# Nanobody mutations at the RhaR interface

The target is the L-rhamnose operon transcriptional activator RhaR from Gammaproteobacteria.

Target sequence: MLLVKEFLDDFPQADVSLEELAQLAGLSPFHLVRTFQKQFGLPPHAYQIQARLRLAKTLLKQGVSISETAQECGFHDQSHLHRHFKKALGITPKQYARP

Starting nanobody, numbered sequentially along the chain: QVQLQESGGGLVQAGGSLRLSCAASGTIFNIKSTGWYRQAPGKERELVAGISRRGLIYYADSVKGRFTISRDNAKNTVYLQMNSLKPEDTAVYYCAVRVDNPADPDLYILYWGQGTQVTVSS

A model of the two together, with the target as the first chain:
Amino acid sequence: MLLVKEFLDDFPQADVSLEELAQLAGLSPFHLVRTFQKQFGLPPHAYQIQARLRLAKTLLKQGVSISETAQECGFHDQSHLHRHFKKALGITPKQYARP
Amino acid sequence: QVQLQESGGGLVQAGGSLRLSCAASGTIFNIKSTGWYRQAPGKERELVAGISRRGLIYYADSVKGRFTISRDNAKNTVYLQMNSLKPEDTAVYYCAVRVDNPADPDLYILYWGQGTQVTVSS
């Protein structure tokens, strides 16, 4: 499970399937989800969203536009980033990027 | 502070090969991962390959089986071997490193190279 967590932390924008993550762990997809959630408190796909938001915060602080940030982090679009960003941080990506 | 120097880009015919290098200097002990990104004209930048400190490797589907990322720790250099190149691989290629932010564990620092042009002619 630590290996899958580290993969998602290091490559949050990766377009990887649950099956690919399960292969990395040497488990079935069903066992991966159960074990990951038991150990880390959330399923792998939810954890990846959190890792993408951490990358988004870094890019926004470096002056990358909101639309470019969404694409580089692997969100579908700016609205997808906005929803998850506001849900997790309580402010919008635009508000976060302000000095 | 990490400085990155990319090299190895150029013009090549389809089916050819290039090897990109990303040499790191400065406070390199803090590097957690290195990634190769590319940006074609009019497109967003995309991660094509990455290697972590522990040796975890990622490839985008578009380059799997054709590109190989590797690391030489003695030279502090990460390589991208690009084989069977296609015109669709034409882009500016950037290396980037992720470094932990000691002041804020919820953020990390990204350092980018200057970019190296790869042009694949048909």
């Amino acid at each position: 499970m630590l290996l899958v967590k580290e993969f998602l932390d290091d490559f949050p924008q990766a377009d990887v399937s649950l099956e690919e993550l399960a292969q990395l762990a040497g488990l079935s997809p069903f066992h991966l989800v159960r074990t990951f959630q038991k150990q880390f408190g959330l399923p792998p796909h939810a954890y990846q969203i959190q890792a993408r938001l951490r990358l988004a915060k870094t890019l926004l602080k470096q002056g990358v536009s909101i639309s470019e940030t969404a694409q580089e982090c692997g969100f579908h679009d700016q609205s997808h980033l906005h929803r998850h960003f506001k849900k997790a941080l309580g402010i919008t990506p635009k508000q976060y990027a302000r000095p | 502070q990490v400085q990155l120097q990319e090299s190895g880009g150029g013009l090549v015919q389809a089916g050819g090969s290039l090897r990109l290098s990303c040499a790191a200097s400065g406070t390199i002990f803090n590097i957690k991962s290195t990634g190769w990104y590319r940006q074609a004209p009019g497109k967003e930048r995309e991660l094509v390959a990455g290697i972590s400190r522990r040796g975890l490797i990622y490839y985008a589907d578009s380059v799997k089986g054709r590109f190989t990322i590797s690391r030489d720790n003695a030279k502090n250099t990460v390589y991208l071997q690009m084989n069977s190149l296609k015109p669709e691989d034409t882009a500016v290629y950037y290396c980037a490193v992720r470094v932990d932010n000691p002041a804020d564990p919820d953020l990390y620092i990204l350092y980018w190279g200057q970019g190296t042009q790869v042009t694949v002619s048909s």

All structures and binding effects here come from computed models of the complex, not from measurements.

## CDR3 and the helix around target Lys57

Problem: What does D106V in the binder's CDR3 do?

Solution: It is predicted to be deleterious. Asp106 only grazes target Arg54 and Lys57. Valine packs against that arginine, while binder Arg45 loses its packing on target Glu72. Removing a negative charge beside two basic residues may be the cost.

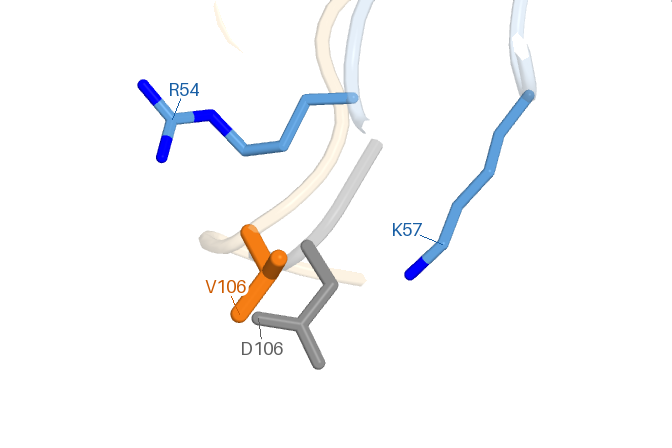
D106V near target Arg54 and Lys57, with the old side chain gray, the new one orange and target residues blue. Each close-up shows one of several predicted models, with close polar atoms joined by dashes; the text follows the consensus of the predictions, so the two can differ.

Problem: How does L107I, next door, fare?

Solution: The mutation is predicted to be neutral. Both isomers rest against target Lys57, so branching seems to matter little. The starting design is kept.

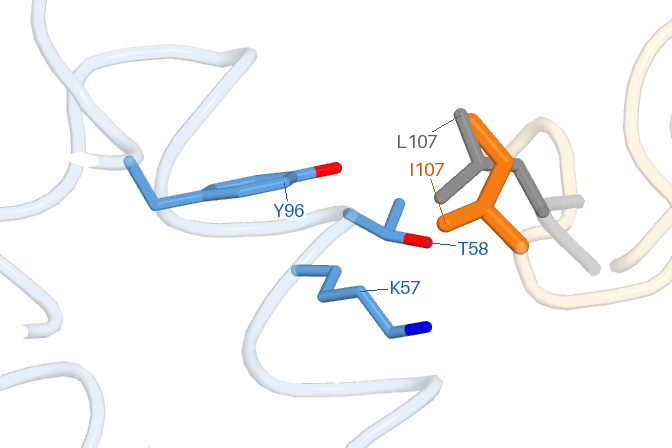
L107I with target Lys57, Thr58 and Tyr96.

## Contacts across the CDR loops

Problem: What follows from Y58Q in CDR2?

Solution: A large loss is predicted. Binder Tyr58 lies against target Phe7, Phe11 and Ala14, whereas the mutant has no reliable binding pose. Glutamine is probably too small and polar for this hydrophobic patch.

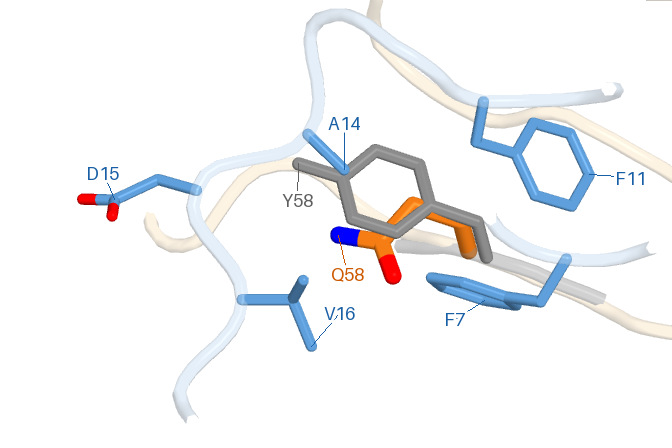
Y58Q with target Phe7, Phe11 and Ala14.

Problem: What happens with S33Y, G50F and Y108T, one in each CDR?

Solution: The predicted effect is strongly negative. Originally, Ser33 touches target Asp10 and Gly50 skirts target Phe11. Tyr108 covers target Arg54, Leu55 and Thr58, with a backbone hydrogen bond to the threonine. The mutant cannot be placed confidently, and no single mutation can be blamed.

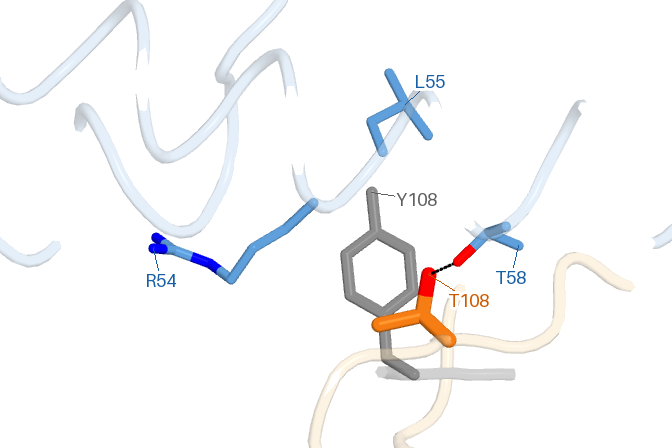
Y108T with target Arg54, Leu55 and Thr58.

Problem: How do L56F in CDR2 and R98F and Y108H in CDR3 combine?

Solution: They are predicted to destabilize the complex severely. Binder Leu56 normally packs against target Leu3, Glu6 and Phe7, and binder Arg98 forms a salt bridge with target Asp10. Phenylalanine cannot supply that charge, but with three mutations and no dependable pose, the cause stays open.

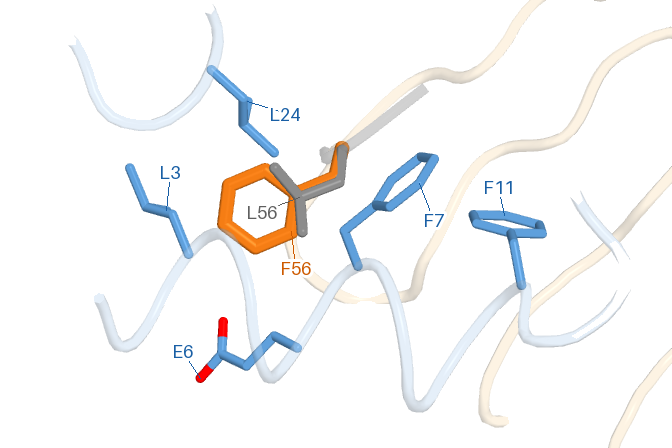
L56F with target Leu3, Glu6 and Phe7.

Problem: What about R54N in CDR2 with D106W and L110Q in CDR3?

Solution: This mutant gives a predicted loss. Binder Arg54's salt bridge to target Glu6 becomes a hydrogen bond, and Trp106 adds no firm contact. Gln110 gives up leucine's packing on target Thr58 and its backbone hydrogen bond to target Gln62. Either weakened site could contribute.

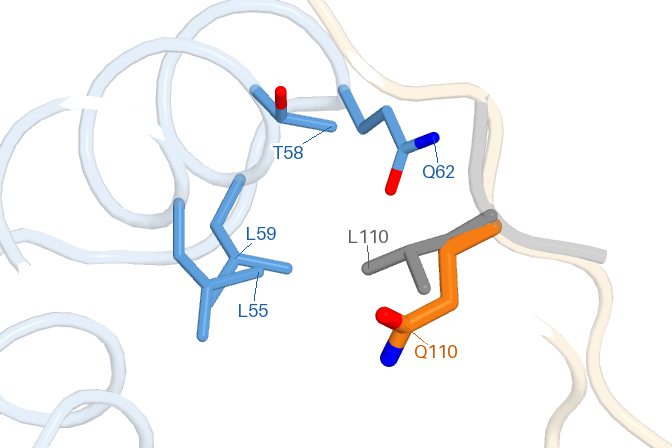
L110Q with target Leu55, Thr58 and Gln62.

## Around target Asp10 and Phe11

Problem: What is the effect of S33T in CDR1?

Solution: It is predicted to be beneficial, and the mutant becomes the best design so far. Threonine still touches target Asp10, which gains a hydrogen bond from binder Ser52 and packing from binder Arg98. Binder Leu110 loses its backbone bond to target Gln62. The added methyl may help seat the loops around the aspartate.

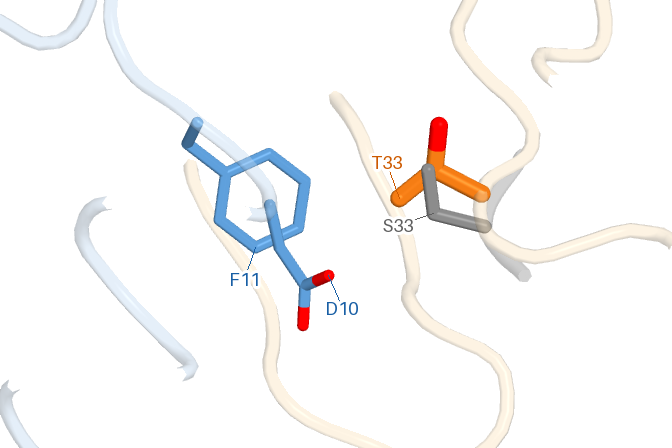
S33T with target Asp10 and Phe11.

Problem: With Thr33 carried forward, what does G50L in CDR2 do?

Solution: Its predicted effect is negative. Leucine reaches target Phe11 and Gln13, and its neighbors gain contacts too. However, three binder contacts disappear: Ser52's hydrogen bond to target Asp10, Tyr58's packing on target Phe7 and Lys64's salt bridge to target Glu20. The extra bulk seems to shift CDR2.

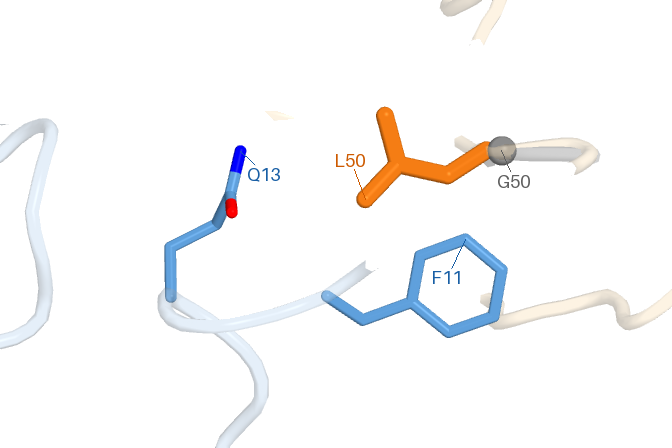
G50L with target Phe11 and Gln13.

Problem: How does S52I in the same loop fare?

Solution: It is predicted to be highly deleterious. Serine's hydrogen bond to target Asp10 is beyond isoleucine's chemistry, and no convincing pose emerges. A bulky hydrophobe probably fits poorly against this carboxylate.

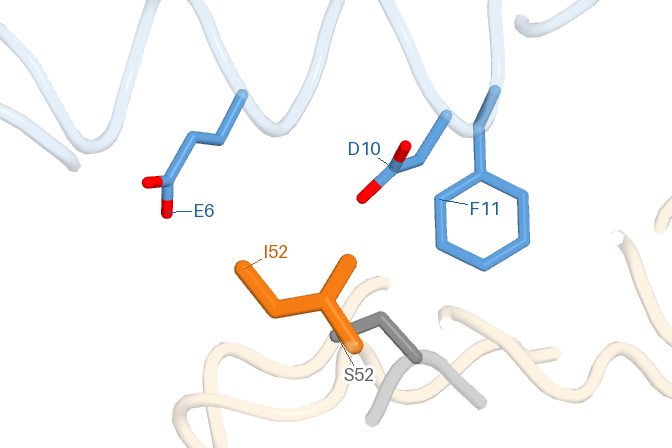
S52I with target Glu6, Asp10 and Phe11.

Problem: What does G50F do by itself?

Solution: The predicted loss is large. The ring packs against target Phe11, which glycine hardly reaches, but Ser52 again loses its bond to target Asp10. Phenylalanine fares worse than leucine, suggesting little spare room here.

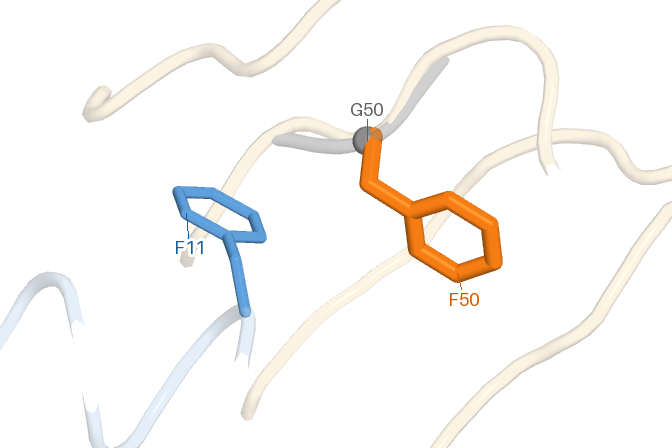
G50F with target Phe11.

## CDR2, CDR3 and the two target surfaces

Problem: What results from Y58R, Y108H and L110F?

Solution: Strong destabilization is predicted. The mutant puts a charge at the target's Phe7–Phe11 patch and replaces Tyr108, which now hydrogen-bonds to target Arg54. It also alters Leu110, which rests on target Thr58. Without a trustworthy pose, these effects cannot be separated.

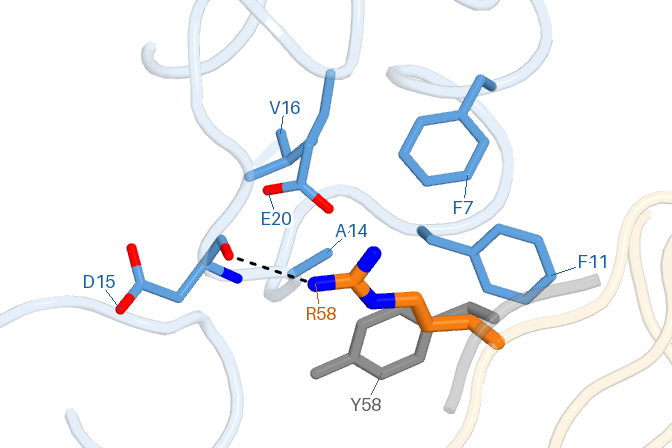
Y58R with target Phe7, Phe11 and Ala14.

Problem: And L56D, Y58S and Y108E?

Solution: The predicted effect is very negative. Three side chains that cover largely nonpolar surface, including target Leu3, Phe7 and Leu55, become acidic or small. Lost packing plausibly explains why the model finds no settled pose.

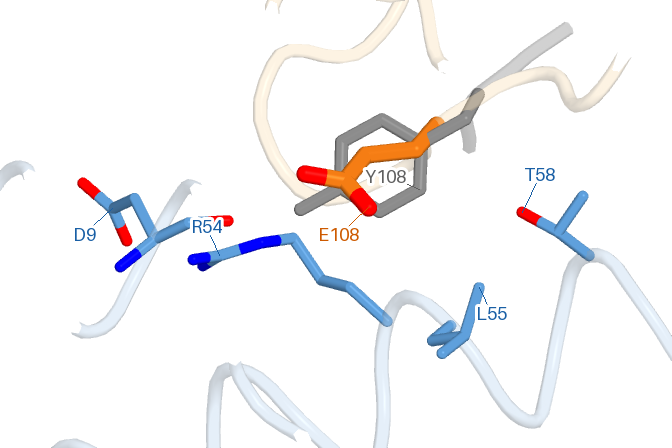
Y108E, laid onto the earlier design's pose, with target Arg54, Leu55 and Thr58.

Problem: How do S52T, R54F and L110I act together?

Solution: They are predicted to be strongly deleterious. Thr52 touches target Asp10 and Phe11 without serine's hydrogen bond, and Phe54 touches target Glu6 without arginine's salt bridge. Ile110 keeps the contact with target Thr58. The lost polar pairings may outweigh a new bond from binder Tyr108 to the backbone of target Asp9.

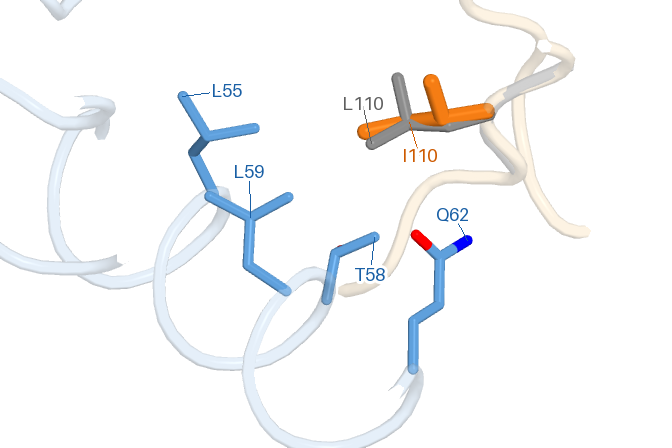
L110I with target Leu55, Thr58 and Gln62.

Problem: What do T33L, G50F and Y108R produce?

Solution: They give a large predicted loss. Leu33 and Phe50 both contact target Phe11. Arg108 pairs with target Asp10 but abandons target Arg54 and Leu55. Hydrogen bonds from binder Tyr37 to target Gln13 and from binder Ser52 to target Asp10 vanish. G50F alone is similarly costly, so the other mutations are hard to judge.

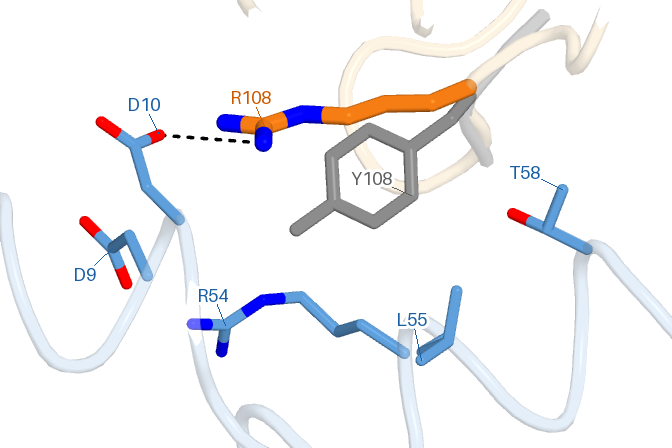
Y108R with target Asp10, Arg54, Leu55 and Thr58.

Problem: What comes of S52Y, Y108E and L110H?

Solution: The complex is predicted to be greatly destabilized. A large ring replaces the serine bonded to target Asp10, and both CDR3 residues around target Thr58 change. The binding mode is too uncertain to say which matters most.

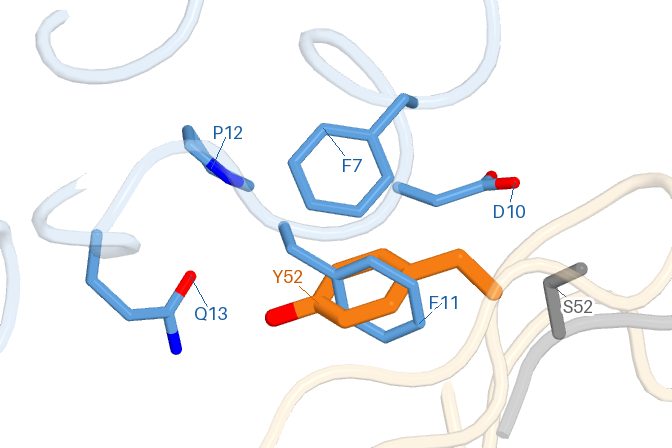
S52Y, laid onto the earlier design's pose, with target Phe7, Asp10 and Phe11.

Problem: How does Y58I compare with the best design so far?

Solution: It is predicted to be deleterious. Isoleucine keeps target Phe11 and Ala14 but misses Phe7, and binder Ser52 loses its bond to target Asp10. The penalty is smaller than glutamine's, suggesting that hydrophobicity helps and tyrosine's reach helps further.

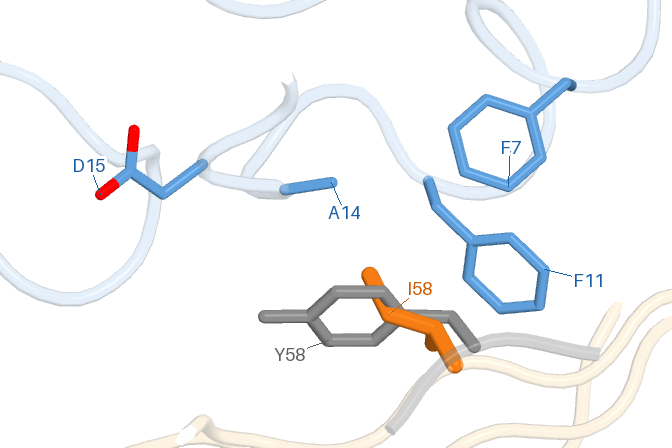
Y58I with target Phe7, Phe11 and Ala14.

## CDR1 and its neighbors

Problem: What do F29S and K32R in CDR1 do with V99A in CDR3?

Solution: They give a predicted gain, and all three enter the best design so far. Lys32 has no stable target contact, but Arg32 packs on target Asp9 and Asp10 and forms a salt bridge with the latter, despite lying near positive target Arg54. Binder Thr33 gains contact with target Phe11, while binder Arg98 stops packing on target Asp10. Positions 29 and 99 make no lasting contact before or after. The new salt bridge is a plausible cause, though K32R is not tested alone.

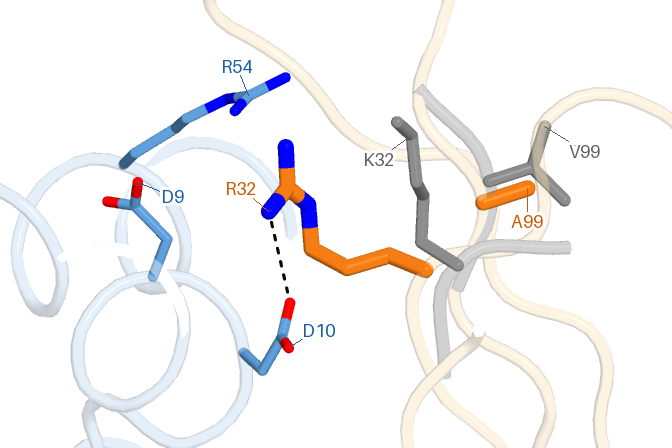
K32R and V99A with target Asp9, Asp10 and Arg54.

Problem: On that background, what do R32H, Y58L and P105W do?

Solution: The predicted effect is negative. His32 offers target Asp10 a hydrogen bond in place of the salt bridge, and Leu58 misses target Phe7. In CDR3, Trp105 keeps proline's backbone bond to target Arg54. Binder Tyr37 and Ser52 also lose their hydrogen bonds, and new contacts elsewhere apparently fail to compensate.

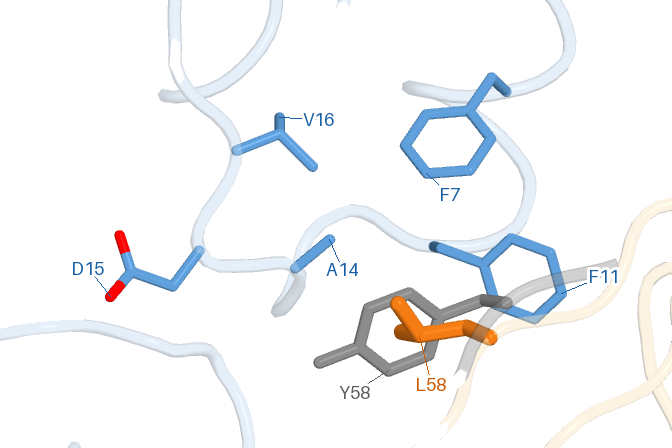
Y58L with target Phe7, Phe11 and Ala14.

## What RhaR wants from a binder

The best design overall carries F29S, K32R, S33T and V99A, a large predicted gain over the start, with a confidently modelled interface.

Final sequence: QVQLQESGGGLVQAGGSLRLSCAASGTISNIRTTGWYRQAPGKERELVAGISRRGLIYYADSVKGRFTISRDNAKNTVYLQMNSLKPEDTAVYYCAVRADNPADPDLYILYWGQGTQVTVSS

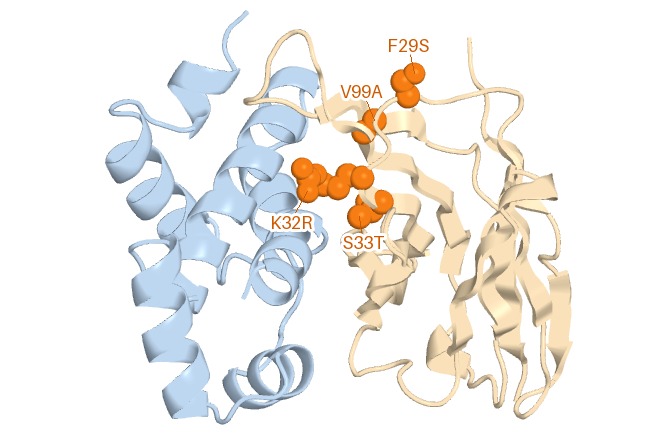
The final complex, with the target pale blue, the binder pale orange and side chains that differ from the start as orange spheres.

Around target Asp10, the predictions favor small hydroxyl side chains at binder positions 33 (threonine) and 52 (serine), probably helped by Arg32. Along the target's Leu3–Phe7–Phe11 surface, they favor a broad aromatic ring at binder position 58 and room left by Gly50, with Leu56 alongside.

Complementary charges border these contacts: binder Arg54, Arg45 and Lys64 meet target Glu6, Glu72 and Glu20, while binder Asp100 and Asp106 meet target Arg54 and Lys57. On the target's Arg54–Thr58 helix, binder position 107 accepts leucine or isoleucine. Binder Tyr108 and Leu110 look worth keeping, although they are only ever replaced alongside other mutations.

The predictions disfavor bulk at binder positions 50 and 52, smaller or nonaromatic residues at 58, and valine in place of Asp106. Extra hydrophobic packing repeatedly fails to pay when it comes at the expense of polar contacts to the target's acidic residues.